Antibody Fv variants against a Methanocella glutaredoxin-like protein

The target is a glutaredoxin-like protein from Methanocella, and the binder is an antibody Fv.

Target sequence: MPDVKIYTQPSCGYCNQLKEYLQKHNISFEDKDITKDRTAMDELIHKYKVRATPLLVYGDKTIVGFNPDEINKVLGSEAGQQAEAGAK

Starting Fv: VH: EVQLVQSGAEVKKPGESLKISCKGSGYTFTNDDIGWVRQMPGKGLEWMGDINPYSGETTYSEKFKVQVTISADKSISTAYLQWSSLKASDTAMYYCAREPWKPEDGFVLFIEYWGQGTLVTVSS VL: DIVMTQTPLSLSVTPGQPASISCRSSQSLFVDDGINALHWYLQKPGQSPQLLIYKASNRFSGVPDRFSGSGSGTDFTLKISRVEAEDVGVYYCSQSLRSPVTFGQGTKVEIK

Folding the sequences together gives this model.
């Protein structure tokens, strides 16, 4: 299982941008679609206390929305350098 | 039609326990979270927390986390708000509220329907 | 916690005239194009709150078209194009981006 999890839905523009960013930078991730997975919805709302998508989770760290700068900080310097370079 | 019907008004003394209820009908009870909102006399609205009736998972506002327990019994479509020891400062109107799961339009969870309220009066 | 600030806190309106209520959040409530986690509720005297506007600009079922919501990010407005007697009560904005859900302090609307 990848160490990066994202909570997404199909109608969410920032969710699609996040997926594209992670894929472009070869960052493995588990995509939890909250429209198909009731457990994922429950985790988003009750475990992470977030009421919108996307959410990125890495260990104890969370990022709401699509934020390449924060992704760089959370995933470390090498992943962060790749993530920052591809933000555009 | 969607209805949230709350238990009746309560008059209690400090130190007593209390459990008030909210029964949902007109929708599949386990599809949506149930929230609780406090309104102190003459004051605004304060979200206390919510529960997923299917899983039993809860989220509490930090202010209320150790003050109350939120629970649900999905077999009778009912959510509960419970105090182990009431204080005079718990005197307020308490509303339950339905927080719908609507994933198809971009997800944002929000309060859609409200119960009629349960007045709790705590006095010596 | 996201702080919600309403202005004005009280509003006295001649029947048939417009009313406007502002709501500001301490953090952006922007989720996606056209989606903000900001909602408006009306509590009429002696009643439970009721949903008026959800996701900043969407009228809830049964809400008259004289109610409209606008804004994005941190600044939002509820407008009533022509205030009627049945519109009296306290209006609350609320954010639901993050738990805890938070409300503005309320705007009491009265008919003069």
């Amino acid at each position: 299982m990848p160490d990066v999890k994202i909570y997404t839905q199909p109608s969410c523009g920032y969710c699609n941008q996040l997926k594209e960013y992670l894929q472009k930078h070869n960052i493995s991730f588990e995509d939890k679609d909250i429209t198909k997975d009731r457990t994922a919805m429950d985790e988003l709302i009750h475990k992470y206390k977030v009421r919108a998508t996307p959410l990125l989770v890495y260990g104890d760290k969370t990022i709401v929305g699509f934020n390449p700068d924060e992704i760089n900080k959370v995933l470390g310097s090498e992943a962060g350098q790749q993530a920052e370079a591809g933000a555009k | 039609e969607v209805q949230l019907v709350q238990s009746g008004a309560e008059v209690k003394k400090p130190g007593e326990s209390l459990k008030i209820s909210c029964k949902g009908s007109g929708y599949t009870f386990t599809n949506d979270d149930i929230g609780w909102v406090r309104q102190m006399p003459g004051k605004g609205l304060e979200w206390m927390g919510d529960i997923n009736p299917y899983s039993g998972e809860t989220t509490y506002s930090e202010k209320f986390k150790v003050q109350v327990t939120i629970s649900a019994d999905k077999s009778i479509s009912t959510a509960y708000l419970q105090w182990s020891s009431l204080k005079a400062s718990d005197t307020a109107m308490y509303y339950c509220a339905r927080e719908p799961w609507k994933p198809e339009d971009g997800f944002v969870l929000f309060i859609e329907y409200w119960g009629q309220g349960t007045l709790v009066t705590v006095s010596s | 916690d996201i702080v919600m600030t309403q202005t004005p806190l009280s509003l006295s309106v001649t029947p048939g005239q417009p009313a406007s209520i502002s709501c500001r959040s301490s953090q952006s409530l922007f989720v996606d194009d056209g989606i903000n986690a900001l909602h408006w509720y009306l509590q009429k005297p002696g009643q439970s709150p009721q949903l008026l506007i959800y996701k900043a600009s969407n009228r809830f079922s049964g809400v008259p078209d004289r109610f409209s919501g606008s804004g994005s990010g941190t600044d939002f407005t509820l407008k009533i194009s022509r205030v009627e007697a049945e519109d009296v009560g306290v209006y609350y904005c609320s954010q639901s981006l993050r738990s805890p859900v938070t409300f503005g302090q309320g705007t009491k609307v009265e008919i003069k």

The site combines a helical face (R38, M41, D42, I45, H46), the loop from K49 to T53, and patches around Q9, Y14 and I34. Binder residues carry H: for heavy or L: for light, and unprefixed residues are the target's. Numbering is sequential along each chain, with no antibody scheme. All structures and binding effects here are computed, not measured. Each variant is built on the best design so far, the current lead.

1. H:V108→D + L:S99→Q. The valine grazes R51, while the serine lies against K49 and pairs with its backbone. Predicted binding is severely impaired. The variant cannot be placed reliably on the target, so there are no new contacts to read. A partly buried charge or a poorly fitting glutamine could be responsible.

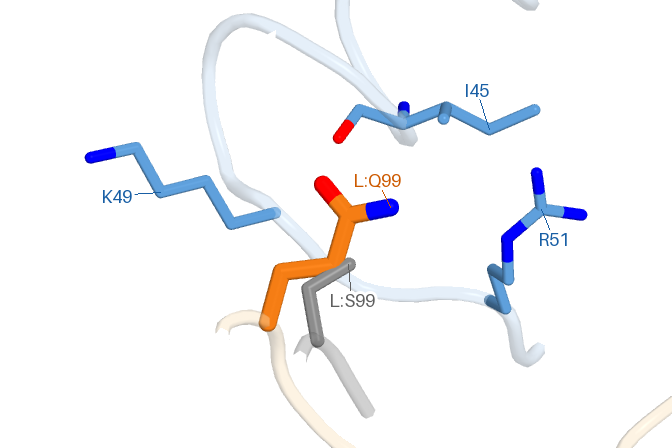
L:S99→Q beside I45, K49 and R51, with the old side chain gray, the new one orange and target residues blue. In every panel, a dashed line is a polar contact in that particular model; the text counts only contacts that most of the models share.

2. H:E57→I + H:D105→G. The glutamate rests against D42 and H46, and the aspartate brushes S11. The computed binding call is an improvement, making this the current lead. Isoleucine keeps the same neighbours, and glycine makes no steady contact. The contacts don't explain the gain, though glycine might let CDR-H3 bend more comfortably.

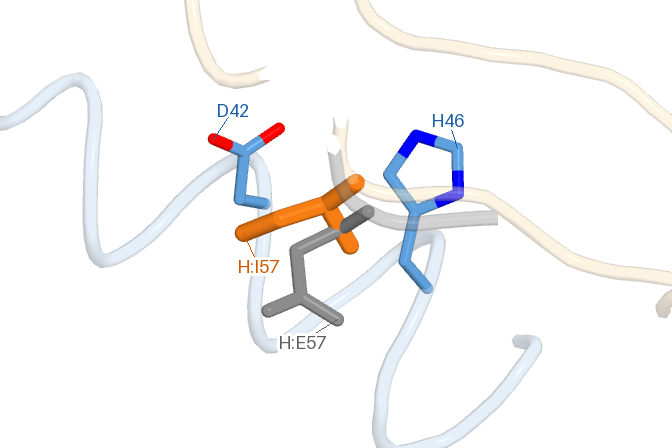
H:E57→I with D42 and H46.

3. H:D50→K + H:S55→K. The aspartate forms a salt bridge with R51, and the serine hydrogen-bonds to D42. This pair is predicted to fall far short of the current lead, and no dependable pose emerges. Placing a positive charge opposite R51 is the likeliest problem, but its effect isn't separated from that of replacing the serine.

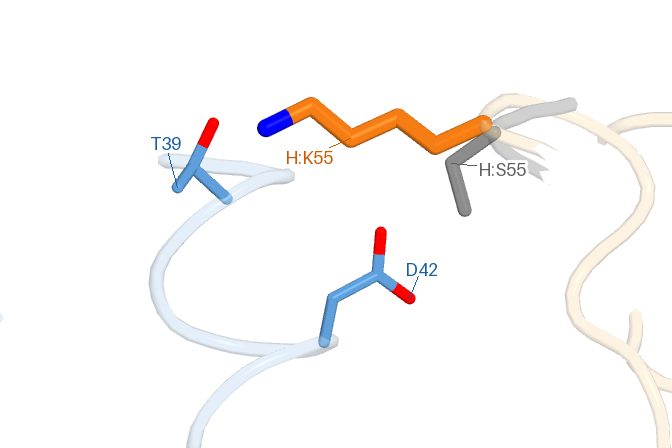
H:S55→K near T39 and D42, with the variant laid onto the earlier design's pose.

4. L:S96→G + L:L97→V. Both original CDR-L3 residues hydrogen-bond to R51 through their backbones. Modelled binding is badly impaired, with no trustworthy placement of the Fv. Backbone bonds depend on loop shape, which a flexible glycine next to a β-branched valine could alter.

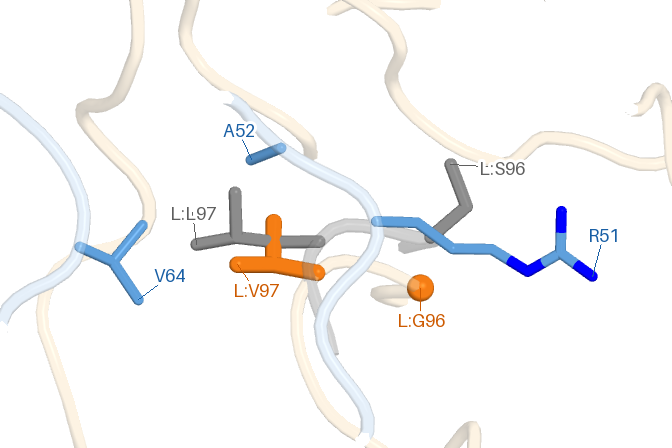
L:S96→G + L:L97→V with R51, A52 and V64.

5. H:G106→L + L:L97→S. The glycine skims Q9 and T53, and L:L97 pairs with the R51 backbone. The prediction is much weaker binding. Serine keeps the backbone bond and the new leucine only grazes Q9, while H:T30 loses R38 and L:F30 loses Y14. Such scattered losses suggest that the Fv sits differently.

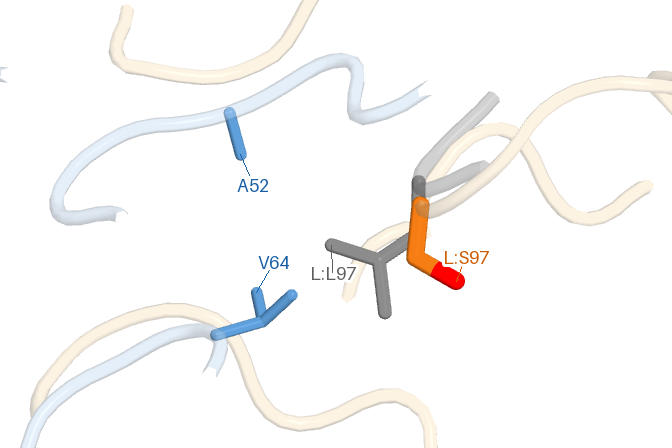
L:L97→S beside A52 and V64.

6. L:D32→S + L:R98→H. The aspartate lies against G13 and Y14 and hydrogen-bonds to their backbone, while the arginine brushes K49, V50, R51 and V64. In the model, this variant underperforms the current lead. Histidine keeps those light contacts, but serine retains only packing with Y14. L:F30 also loses Y14, and H:T59 loses K49. Aspartate probably suits the backbone NH groups at this helix start better.

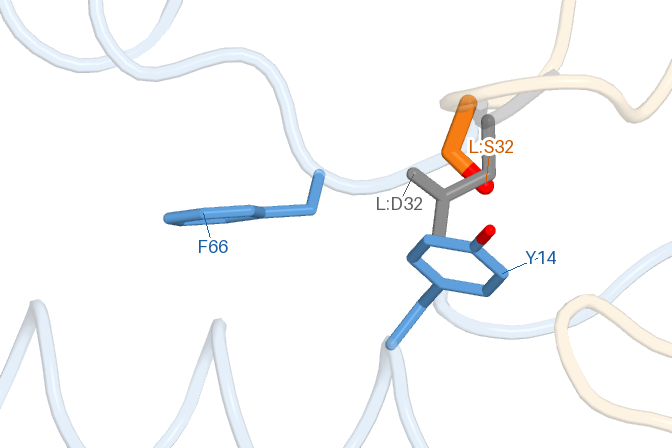
L:D32→S near Y14 and F66, with the old binder laid onto the new pose.

7. L:S99→G. This serine has both packing and a backbone bond with K49. Binding is expected to be greatly impaired. The backbone bond survives, but the packing goes, as do the H:D33 bond to H46 and the packing of H:N52 with D42 and H:T59 with K49. This lone substitution suggests that the small side chain helps seat both chains, perhaps by restraining CDR-L3.

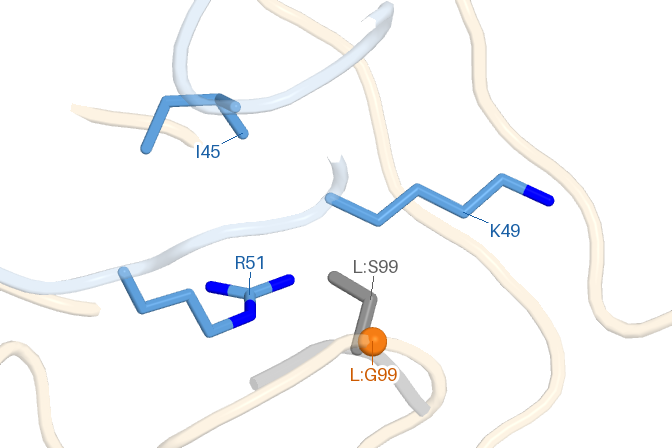
L:S99→G with I45, K49 and R51.

8. H:E99→D + L:S96→Y. Both residues engage R51, the glutamate by a salt bridge and the serine by a backbone hydrogen bond. The computed call is a large weakening. Aspartate keeps the bridge, while tyrosine leans on R51 without the hydrogen bond. A shorter acid or a crowding ring may spoil the fit around the arginine.

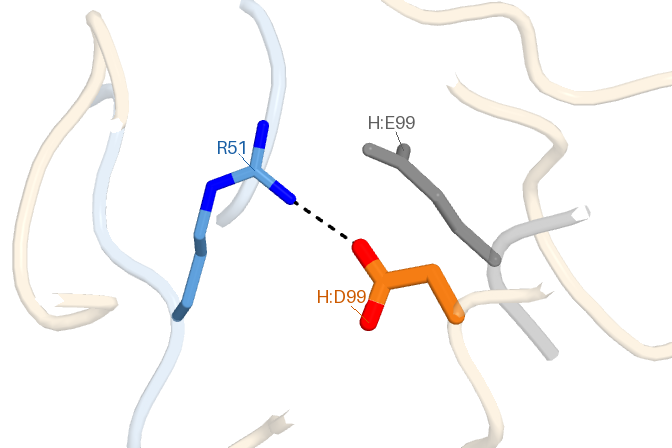
H:E99→D next to R51.

9. H:I57→E. The isoleucine contacts D42 and H46, and this restores the starting residue. The variant is predicted to outperform the current lead and replaces it. Glutamate touches the same residues, while H:W101 gains I45 and L:L97 gains V64. A polar side chain may suit H46 despite the nearby acid. Only H:D105→G now differs from the start, so the gain to this point belongs to it.

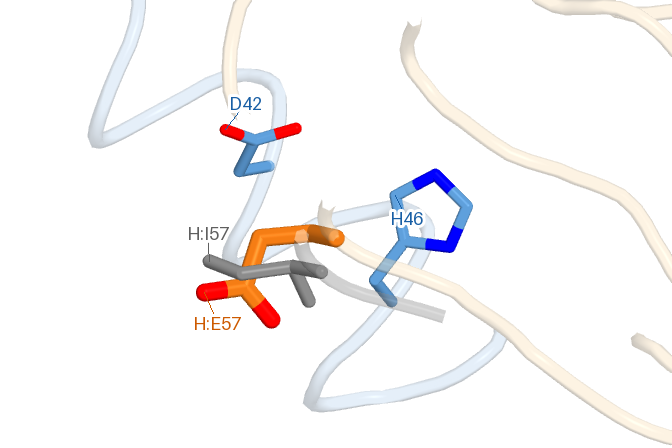
H:I57→E with D42 and H46.

10. H:Y54→Q + L:D32→F. The tyrosine lies against R38, and the aspartate touches Y14 and bonds to its backbone. Predicted binding drops sharply. Glutamine finds no steady partner, phenylalanine meets Y14 without a hydrogen bond, and L:F30 loses Y14. The new ring may displace its neighbour, though lost R38 packing could matter as much.

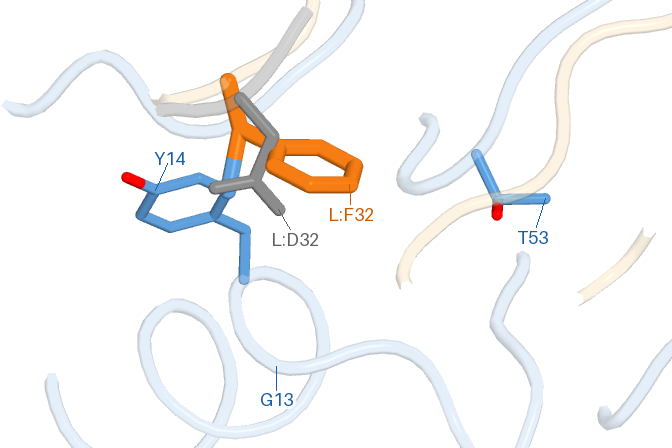
L:D32→F beside G13, Y14 and T53.

11. H:P103→L + L:R98→L. The proline's backbone bonds to Q9, and the arginine only skims K49, V50, R51, T62 and V64. The modelled call is improved binding, and both substitutions join the current lead. H:L103 keeps the bond and nestles against I34, T35 and M41, L:L98 settles on V50, and H:F107 gains a backbone bond to Q9. Either leucine, or both, may help by covering nonpolar surface.

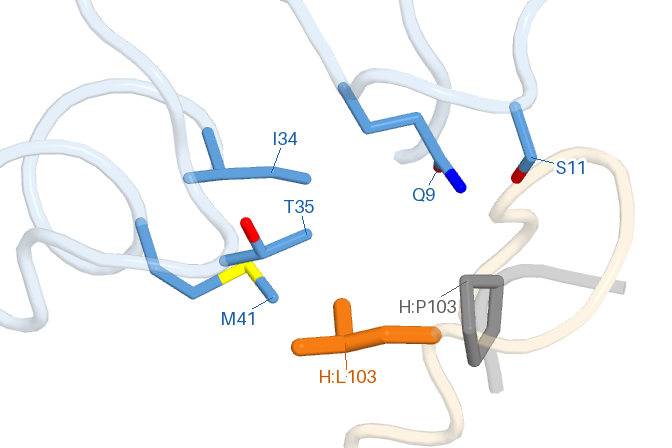
H:P103→L among Q9, S11, I34, T35 and M41.

12. H:F107→Y + L:D32→S. The phenylalanine sits among I34, M41, L44, I45, R51 and A52, with a backbone bond to Q9, and the aspartate holds G13 and Y14. This set is predicted to underperform the current lead. Tyrosine moves to S11, C12 and T53, serine keeps only Y14, and H:L103 loses Q9 and M41. H:W101 picks up I34 and L44. The hydroxyl may be unwelcome in the greasy pocket, although the serine could also contribute.

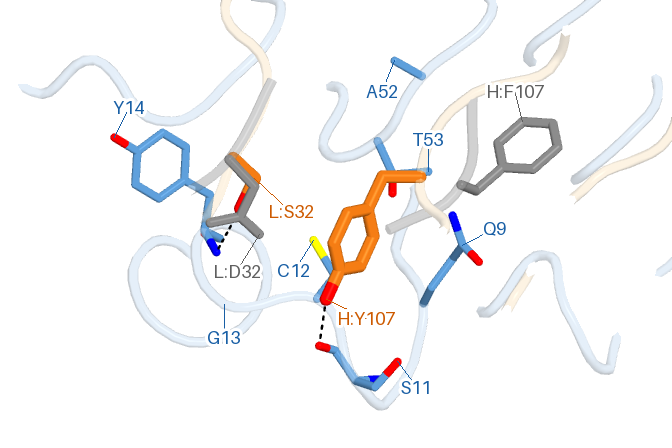
H:F107→Y + L:D32→S with Q9, S11, C12, G13, Y14, A52 and T53.

13. H:L103→S + L:V31→I. The leucine covers I34, T35 and M41 and bonds to Q9, while the valine touches A52. Computed binding is impaired. Isoleucine still meets A52, but serine has no lasting contact, H:F107 trades its Q9 bond for one to T53, and L:D32 loses G13. Uncovering the nonpolar patch is a plausible cause.

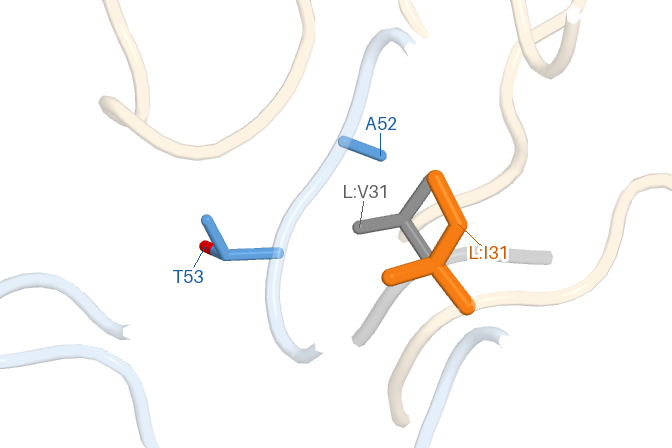
L:V31→I beside A52 and T53.

14. H:D33→Y + H:G105→I. The aspartate hydrogen-bonds to H46, and the glycine just reaches S11. The call is far weaker predicted binding. Tyrosine gives up H46 for packing with M41 and I45 and a bond to D42, while isoleucine makes no steady contact. H:N52 loses its D42 packing, and H:T59 its backbone bond to H46 and packing with K49. The ring may push CDR-H2 aside, or isoleucine may strain CDR-H3.

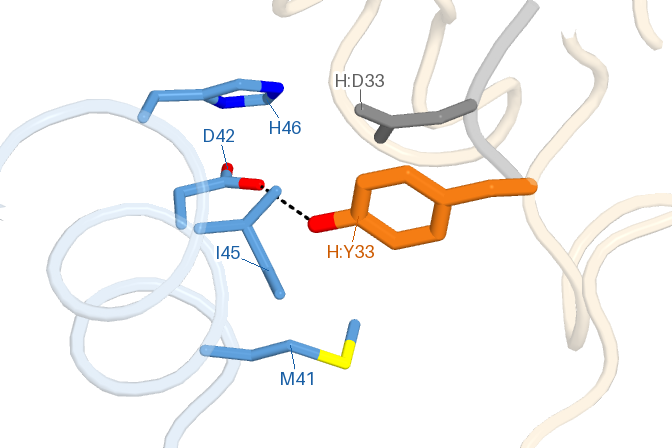
H:D33→Y with M41, D42, I45 and H46.

15. H:T30→Q + L:S96→Y. The threonine's backbone bonds to R38, and the serine now only brushes R51. The model puts this pair far behind the current lead. Glutamine loses R38 and tyrosine presses on R51. Backbone bonds from H:L103 and H:F107 to Q9 disappear, along with one from H:L109 to R51. As in variant 8, crowding at R51 is plausible, but the tyrosine is not tested alone.

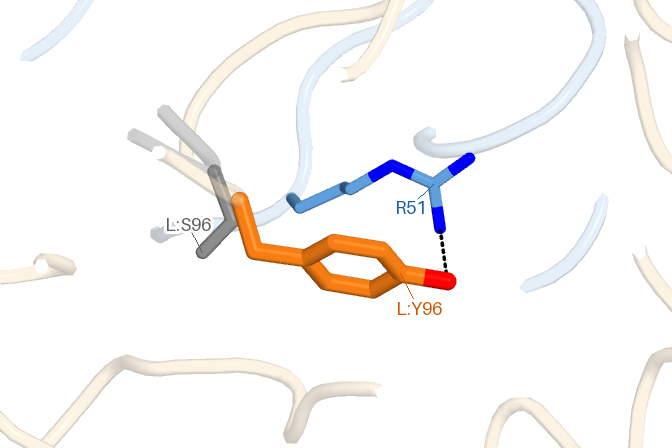
L:S96→Y next to R51.

16. H:E57→G + L:L98→F. The glutamate contacts H46 and the like-charged D42, and the leucine rests on V50. Binding is predicted to suffer. Phenylalanine adds V64 and L:S96 regains its R51 bond, but glycine scarcely reaches the helix. Packing is also lost between H:N52 and D42, H:L103 and M41, and L:D32 and G13. Lost support may outweigh any relief of charge repulsion.

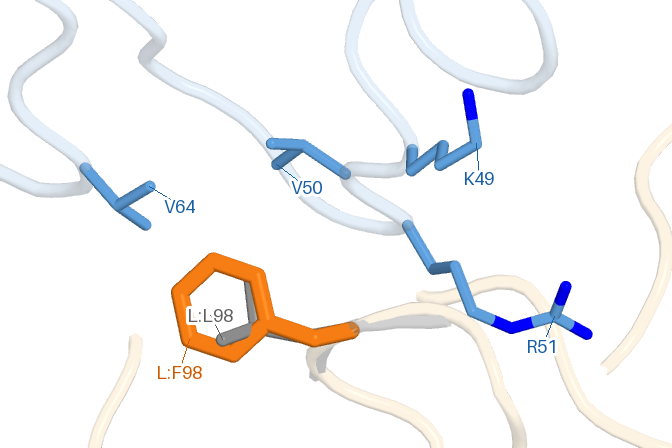
L:L98→F among K49, V50, R51 and V64.

17. H:N31→W + H:L103→W. The asparagine hydrogen-bonds to R38, and the leucine covers I34, T35 and M41 and bonds to Q9. The computed call is essentially unchanged binding, so the current lead stays. H:W31 swaps the hydrogen bond for packing, and H:W103 reproduces the leucine's contacts. H:W101 loses I45, and H:F107 now touches Q9 without bonding. Both positions seem to have room for bulk, with no net benefit.

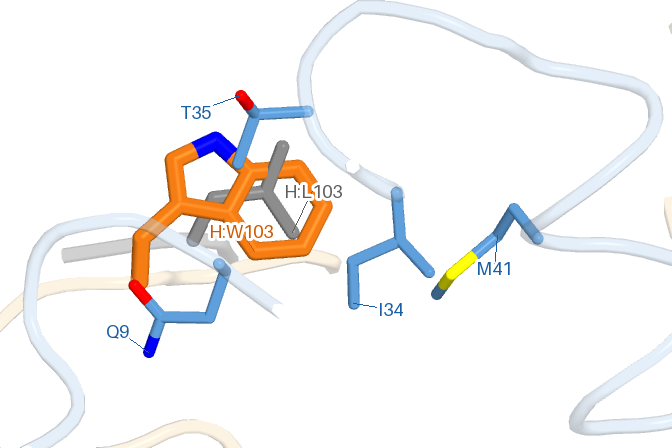
H:L103→W with Q9, I34, T35 and M41.

The best design overall is variant 11, which carries H:D105→G + H:P103→L + L:R98→L and is predicted to bind far better than the start.

Final Fv: VH: EVQLVQSGAEVKKPGESLKISCKGSGYTFTNDDIGWVRQMPGKGLEWMGDINPYSGETTYSEKFKVQVTISADKSISTAYLQWSSLKASDTAMYYCAREPWKLEGGFVLFIEYWGQGTLVTVSS VL: DIVMTQTPLSLSVTPGQPASISCRSSQSLFVDDGINALHWYLQKPGQSPQLLIYKASNRFSGVPDRFSGSGSGTDFTLKISRVEAEDVGVYYCSQSLLSPVTFGQGTKVEIK

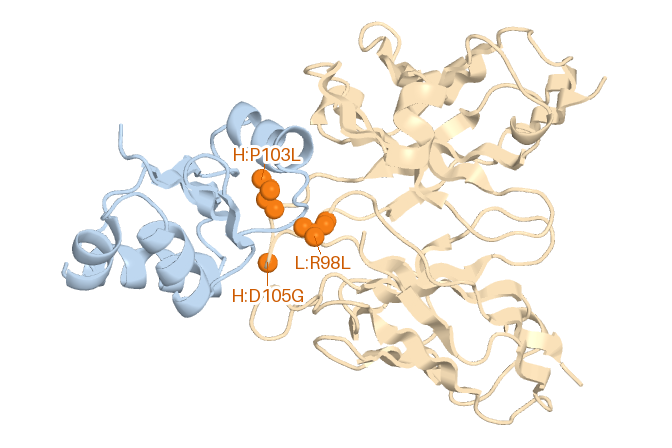
The whole final complex, with the target pale blue, the binder pale orange and side chains that differ from the start as orange spheres.

The predictions favor a closely fitted, acidic setting for R51. H:D50 and H:E99 supply the salt bridges, while H:L109 and L:L97 pair with its backbone. Nearby, they favor a small residue at L:S96 and serine at L:S99, where even trimming to glycine is very costly.

The nonpolar surface around I34, M41 and I45 is best served by the rings of H:W101 and H:F107 plus a sizeable hydrophobe at H:L103, where leucine appears sufficient. L:L98 similarly covers V50, and glycine is preferred at H:G105, probably for loop shape. Around this core, the predictions favor keeping H:D33 and H:T59 on H46, H:N52 and H:S55 on D42, H:E57 against both, H:Y54 on R38, and L:D32 at the backbone of G13 and Y14.

They argue against positive charge or extra bulk beside R51, polar groups in the hydrophobic patch, and new aromatic contacts made at the expense of existing hydrogen bonds. Most of these warnings come from paired substitutions, so they are less certain than the directly isolated preferences for serine over glycine at L:S99 and glutamate over isoleucine at H:E57.